# A nanobody against a Flavobacteriaceae sulfotransferase-family protein

The target is a sulfotransferase family 2 domain-containing protein from Flavobacteriaceae, or possibly one domain of it. The site spans helices, strands and loops, and mixes hydrophobic side chains with charged ones.

Target sequence: MPYDKKNKFIFIHIPKVAGTSIEKHLGIYYKNKSFSTELGFGKFEANNIVYSLQHITLAQLLELNLLTKADVNNFFKFCFVRNPWDRAVSGFKWHKKIKNKKITFREYLLLCKKHFHTNQDNRSMNLENCHFLPQSWYVFDRKKSLLVDFVGKYETLQTDMNFVLTKLNMELSELQNHNKSKKIPYFFYYYDIRNIFLVKKIYKEDIVNFKYFFFKSNSLSLFFQRLLSKYKNKIKNL

Starting nanobody: EVQLVESGGGVVQPGGSLRLSCVASRIIVSKDFMAWYRQTPGNQRDWLATINPKGTLYYADSVKGRFTVSRDNAKNTVYLQMNSLRPEDTALYYCRDTLIDYWGQGTLVTVSS

Predicted structure:
């Protein structure tokens, strides 16, 4: 859901960045709803494009007349971003569950590469491609001008969400999803080190613009230890 | 290595003023979301003010009209001008670069009669 006219904000929901948890906390999540332009939810077909209204850009909001130019100028505009190597793993898990159960992680990344190159010239976001494309295409225009008022990080979700809630005069509270991370750390999915560089190549803009690194400082030693310690069977079963 | 060094804290009477400074190295303050927070013992850090890359200013309601955030790009420095100080403003004040989640060590402000 990209906006709330009552509370005068626009949430640019970049795929795979805890956006469902954020939408629920803000009271703009409508999982069981049909199409609604008032709520920016569902699929919407216009101009021979099928949109996911949940994941549209500010430019598309204006093109579709979903908000006035005055509203976009006056509303508080924010998004959250995620480490692109971690986000790629999240997208792979989603794609494997929903689209293709037999896809490998490398095949998924090659699909991301294909969508990146196909859409490089015009940055056309749609229902089919929005999960594969760089986060920077939601956040910056082609001249690298910032399109939003605030960029928070998935890695510091609670702290950054506390700023958003305070800015919007909303009650502070803990987000619900932080205790569900029993999953294997994202860097174990990169057993084939070529995939580290493939993500770096596809999502270079995100790495540079949001200052991400593959390793946090303390993770390098752990990564090599677990890589050498027969974790191959865990990666194979994923 | 990134450094954020706060200064300008001290002891001041109620109604007084202080200007805090946050000198940054190895980042460019005009390209990031620079914020001021404060913390009292036993409590979480409270957001006070933010200056975004466009120069837009945001304030918590508790400090709006009394505190002003600004920056000097040539000195790579962010300021917090604090006016009409109250005893409840007594806290450890932190500068943060939100984009890299980096915090300074803080500067203590004490408002007492």
């Amino acid at each position: 859901m990209p906006y709330d006219k009552k509370n005068k904000f626009i949430f640019i929901h970049i795929p795979k960045v805890a956006g469902t948890s954020i939408e629920k906390h803000l009271g703009i999540y409508y999982k069981n709803k049909s199409f609604s332009t008032e709520l920016g939810f569902g699929k919407f077909e216009a101009n021979n494009i099928v949109y996911s209204l949940q994941h549209i850009t500010l430019a598309q909001l204006l093109e579709l007349n979903l908000l006035t130019k005055a509203d976009v100028n006056n509303f508080f505009k924010f998004c959250f971003v995620r480490n692109p190597w971690d986000r790629a793993v999240s997208g792979f898990k989603w794609h494997k569950k929903i689209k293709n159960k037999k896809i490998t992680f490398r095949e998924y990344l090659l699909l991301c590469k294909k969508h990146f190159h196909t859409n490089q010239d015009n940055r056309s976001m749609n229902l089919e491609n929005c999960h594969f494309l760089p986060q920077s295409w939601y956040v910056f225009d082609r001249k690298k001008s910032l399109l939003v008022d605030f960029v928070g990080k998935y890695e510091t979700l609670q702290t950054d969400m506390n700023f958003v809630l305070t800015k919007l005069n909303m009650e502070l509270s803990e987000l619900q999803n932080h205790n569900k991370s029993k999953k294997i750390p994202y860097f174990f999915y990169y057993y084939d080190i070529r995939n580290i560089f493939l993500v770096k190549k596809i999502y270079k803009e995100d790495i540079v613009n949001f200052k991400y690194f593959f390793f946090k400082s303390n993770s390098l030693s752990l990564f090599f230890q677990r890589l050498l310690s027969k974790y191959k069977n865990k990666i194979k079963n994923l | 290595e990134v450094q954020l060094v706060e200064s300008g804290g001290g002891v001041v009477q109620p109604g007084g003023s202080l200007r805090l400074s946050c000198v940054a190295s190895r980042i460019i303050v005009s390209k990031d979301f620079m914020a001021w927070y404060r913390q009292t013992p036993g409590n979480q850090r409270d957001w006070l003010a933010t200056i975004n890359p466009k120069g837009t200013l945001y304030y918590a309601d508790s400090v709006k009209g009394r505190f002003t955030v600004s920056r000097d790009n040539a000195k790579n420095t962010v300021y917090l001008q604090m006016n009409s100080l109250r005893p409840e403003d007594t806290a450890l004040y932190y500068c943060r670069d939100t984009l890299i989640d980096y915090w300074g060590q803080g500067t203590l402000v004490t408002v007492s009669s």

All structures and binding outcomes here are computed predictions, not measurements. Residues are numbered sequentially along each chain, not by an antibody scheme. Each variant is made from, and compared with, the best design so far, called the reference.

## The end of CDR3

Problem: The binder's D101 rests against target T156. What does the replacement D101L do?

Solution: Predicted binding is sharply reduced, and the starting design remains the reference. The variant cannot be placed reliably on the target, so its contacts are unknown. Leucine probably suits these polar surroundings less well than an acid does.

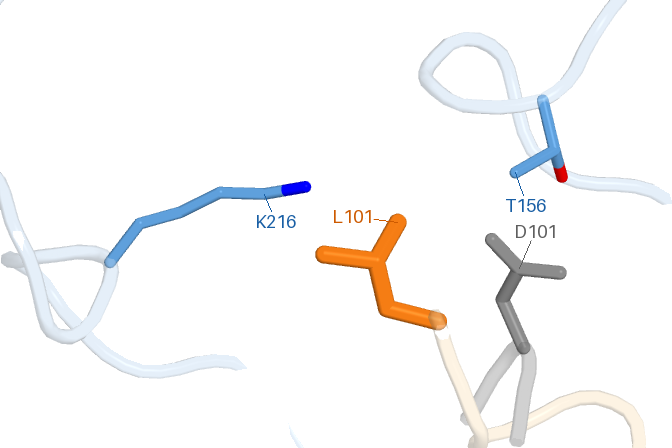
D101L overlaid on the reference pose, with the old side chain gray, the new one orange, and target T156 and K216 blue. Only one of the repeated predictions is pictured each time, with dashes for its possible hydrogen bonds; a bond that most other predictions lack is treated as absent in the text.

Problem: What if the same aspartate beside target T156 grows by one carbon, as D101E?

Solution: Predicted binding is improved, and this variant becomes the reference. E101 still touches T156 and forms a salt bridge with target K216, while binder W103 gains contact with target T159. The longer reach to the lysine seems to outweigh lying against the target's negatively charged E155.

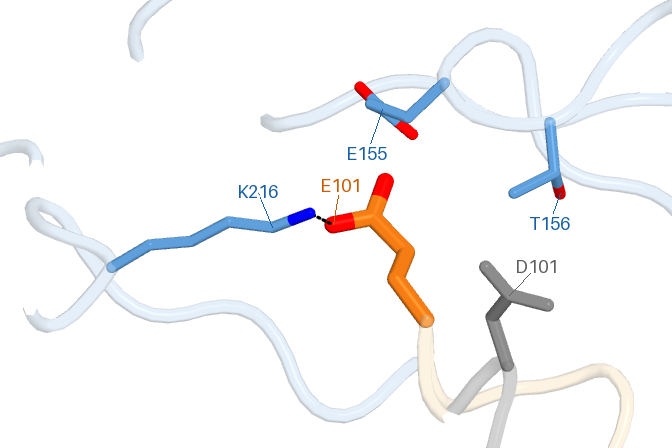
D101E with target E155, T156 and K216.

## Polar contacts in CDR1 and CDR2

Problem: In CDR1, D32 forms a salt bridge with target K211. How does its neutral counterpart, D32N, fare?

Solution: The replacement is expected to hurt binding badly and is dropped. No dependable pose emerges. Since asparagine is nearly the same size as aspartate, the lost charge is a plausible cause.

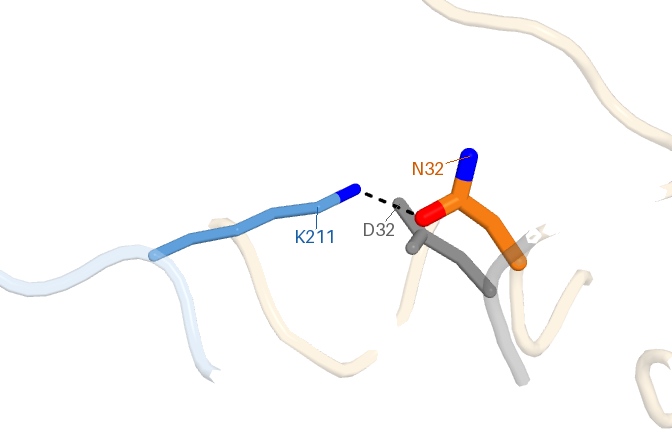
D32N with target K211.

Problem: In CDR2, N52 hydrogen-bonds to the backbone of target D149. What follows from N52H?

Solution: It is predicted to diminish binding greatly, so N52 stays. The modelled complex is too uncertain to read, but a bulkier ring may be unable to meet the backbone at the distance and angle the amide does.

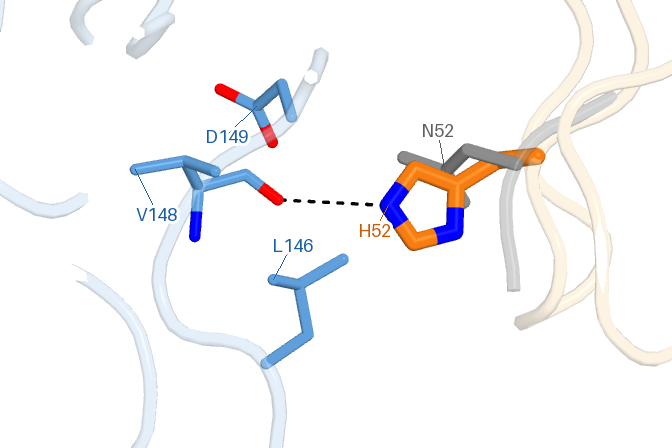
N52H with target L146, V148 and D149.

Problem: D32S puts a small hydroxyl in place of the CDR1 acid that pairs with target K211. What is the effect?

Solution: Predicted binding is much reduced, and the reference stands. S32 hydrogen-bonds to K211, and binder D97 picks up a salt bridge to that lysine. These contacts do not readily explain so large a drop; aspartate may also help shape the loop.

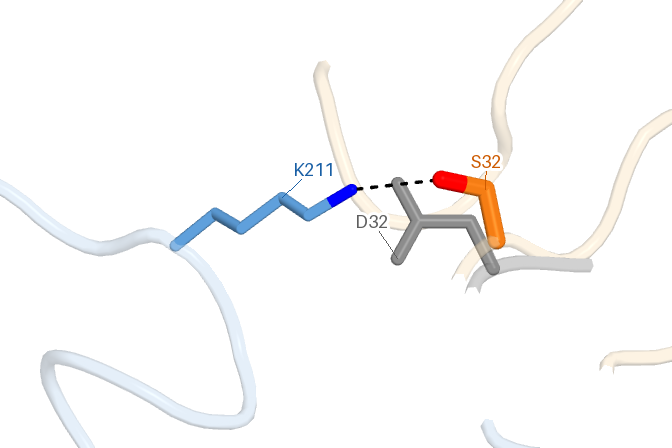
D32S with target K211.

## The base of CDR3

Problem: The binder's R96 makes a hydrogen bond to target T156 and a salt bridge with target D160. What happens with R96K?

Solution: Lysine is expected to hurt binding severely and is not kept. K96 has no consistent contact with the target, although binder F33 now touches target D149. Positive charge alone seems insufficient without arginine's reach and broad hydrogen-bonding tip.

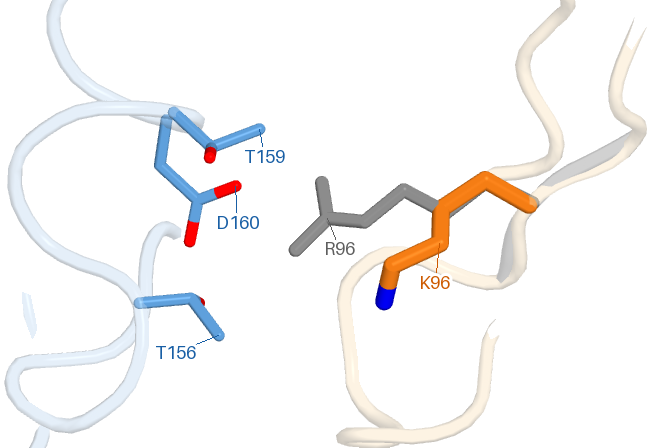
R96K with target T156, T159 and D160.

Problem: R96G removes the side chain that reaches target T156 and D160. How does this variant compare?

Solution: Its predicted binding falls far below that of the reference, which keeps R96. There is no trustworthy pose to inspect, but glycine cannot make arginine's polar contacts and may also loosen the loop.

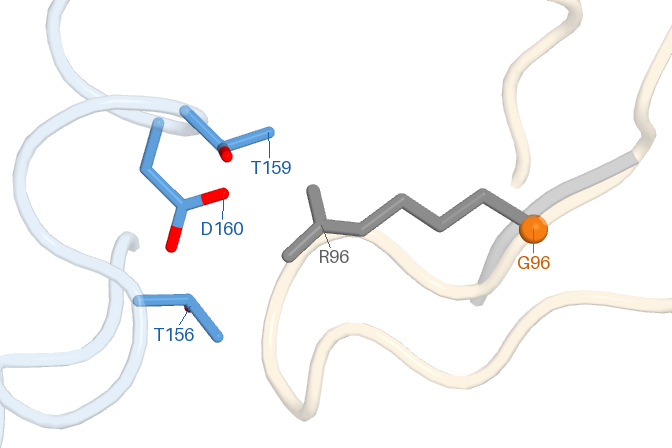
R96G overlaid on the reference pose, with target T156, T159 and D160.

## Side chains across the three loops

Problem: D32Y trades the CDR1 partner of target K211 for a large aromatic ring. What results?

Solution: The replacement is predicted to diminish binding steeply and is set aside. The nanobody's placement is unresolved. With asparagine, serine and tyrosine all faring poorly, this reference appears to favor an acid at position 32.

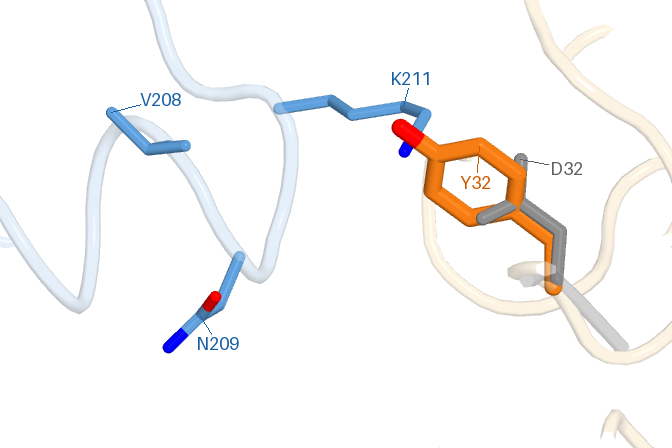
D32Y overlaid on the reference pose, with target V208, N209 and K211.

Problem: Y58 in CDR2 lies against target F76, F163 and K167. What does an acid do here, in Y58D?

Solution: Predicted binding is greatly reduced, so tyrosine remains. No clear binding arrangement appears. Aspartate could in principle pair with the lysine, but it probably cannot replace a ring's packing against the phenylalanines.

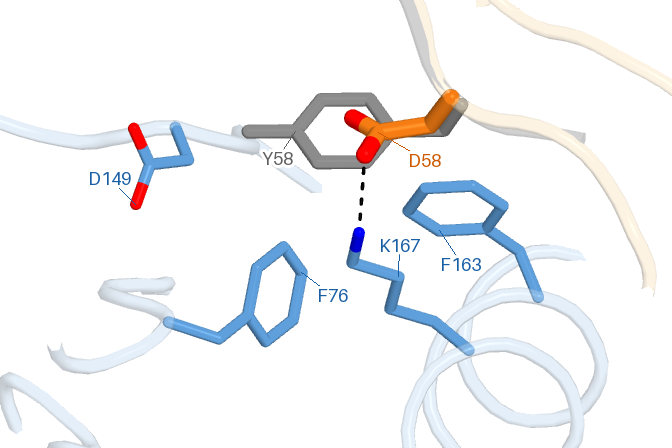
Y58D with target F76, D149, F163 and K167.

Problem: I100 in CDR3 touches target K211. How does the larger side chain of I100Y fare?

Solution: It is predicted to boost binding strongly, and the reference now carries both D101E and I100Y. Y100 lies against target K211 and F213. Nearby, binder R96 gains contact with target T159, binder L99 meets K211, and binder E101 forms a salt bridge with target K153.

Some contacts are lost: D32's salt bridge with K211, and the packing of L99 and E101 against target V151 and E155, respectively. The ring likely covers more of the target and resettles CDR3 enough to repay those losses.

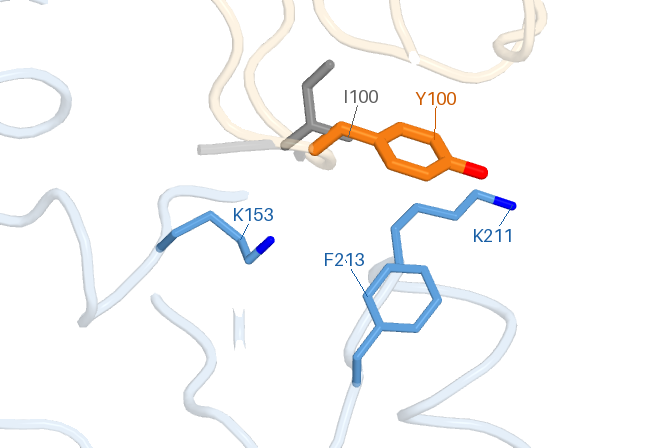
I100Y with target K153, K211 and F213.

Problem: K54 in CDR2 leans on target L146 and hydrogen-bonds to its backbone. What comes of K54R?

Solution: Predicted binding is essentially unchanged, and the reference keeps lysine. R54 hydrogen-bonds to the backbone of target L146 and V148 and forms a salt bridge with target D149, but no longer packs against L146. That loss and the cost of shedding water may offset the new polar contacts.

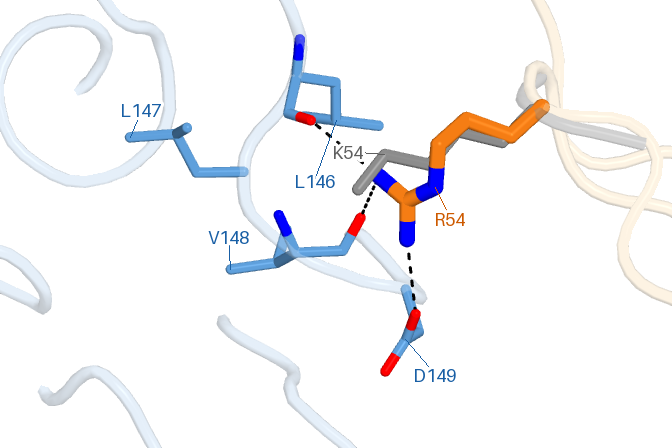
K54R with target L146, L147, V148 and D149.

Problem: F33 in CDR1 sits against target L146, F150 and V151. What does another hydrophobic residue do, in F33L?

Solution: This replacement is expected to hurt binding heavily and is not carried forward. Its contacts cannot be assigned with confidence. Leucine may be too small, or not flat enough, to cover the patch.

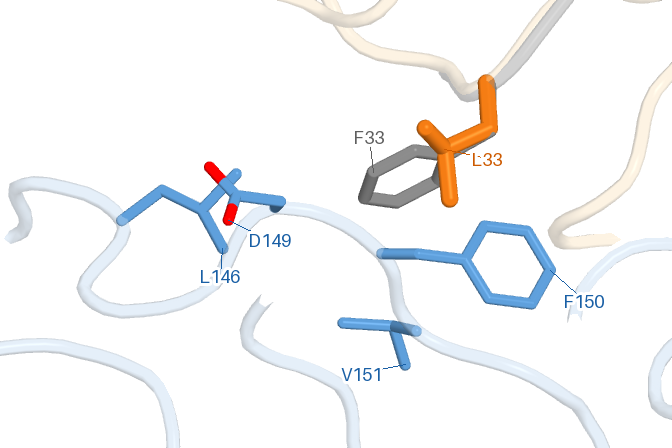
F33L overlaid on the reference pose, with target L146, D149, F150 and V151.

Problem: Binder E101 now touches target K153 and T156, forms salt bridges with K153 and K216, and lies near the target's acidic E155. What is the effect of E101S?

Solution: Predicted binding is reduced, so glutamate stays. S101 only grazes K153 and T156. Any relief from repulsion by E155 apparently counts for less than the lost salt bridges.

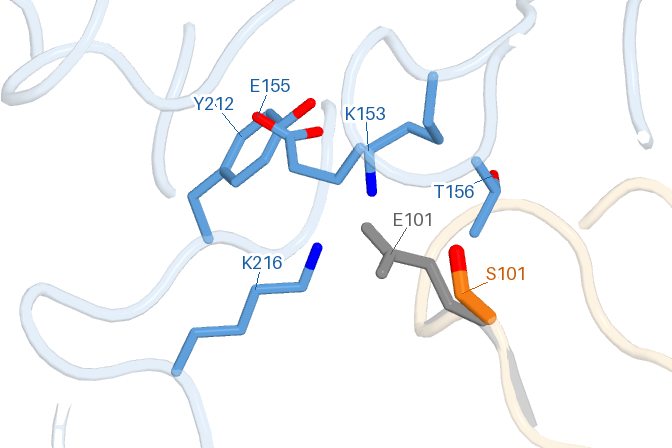
E101S with target K153, E155, T156, Y212 and K216.

Problem: Y58R places a long, basic side chain where the CDR2 tyrosine meets target F76, F163 and K167. How does it compare?

Solution: Arginine is predicted to diminish binding by a wide margin, leaving the reference as it is. The variant has no convincing pose. Repulsion from K167 may contribute, but poor results with either charge suggest that the missing ring matters more.

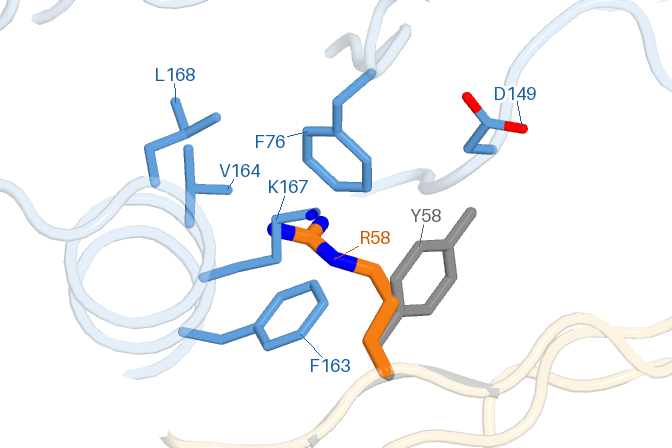
Y58R overlaid on the reference pose, with target F76, D149, F163, V164, K167 and L168.

## The whole interface

The best design overall carries D101E and I100Y. Its predicted binding is much improved over the start, and its interface is modelled with confidence.

Final nanobody: EVQLVESGGGVVQPGGSLRLSCVASRIIVSKDFMAWYRQTPGNQRDWLATINPKGTLYYADSVKGRFTVSRDNAKNTVYLQMNSLRPEDTALYYCRDTLYEYWGQGTLVTVSS

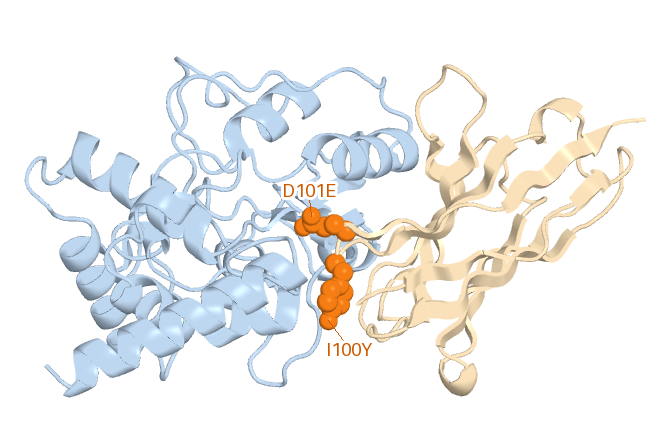
The final complex, with the target pale blue, the binder pale orange, and the side chains from D101E and I100Y as orange spheres.

The predictions favor aromatic rings on the target's hydrophobic patches: binder F33 against L146, F150 and V151; binder Y58 against F76 and F163; and binder Y100 against F213 and K211. The framework's Y37, W47 and W103 add packing on the target helix bearing T159, F163 and T166, though no variant tests them.

At the binder's polar positions, reach and shape appear to matter alongside charge. The models prefer arginine at 96 for target D160, glutamate at 101 for target K153 and K216, and asparagine at 52 for the backbone of target D149. Position 54 accepts lysine or arginine. Aspartate is favored at 32, although every test there precedes I100Y, which removes its salt bridge.

The predictions argue against shrinking F33, putting a charge at 58, placing histidine at 52, shortening R96, or neutralizing the acids at 32 and 101.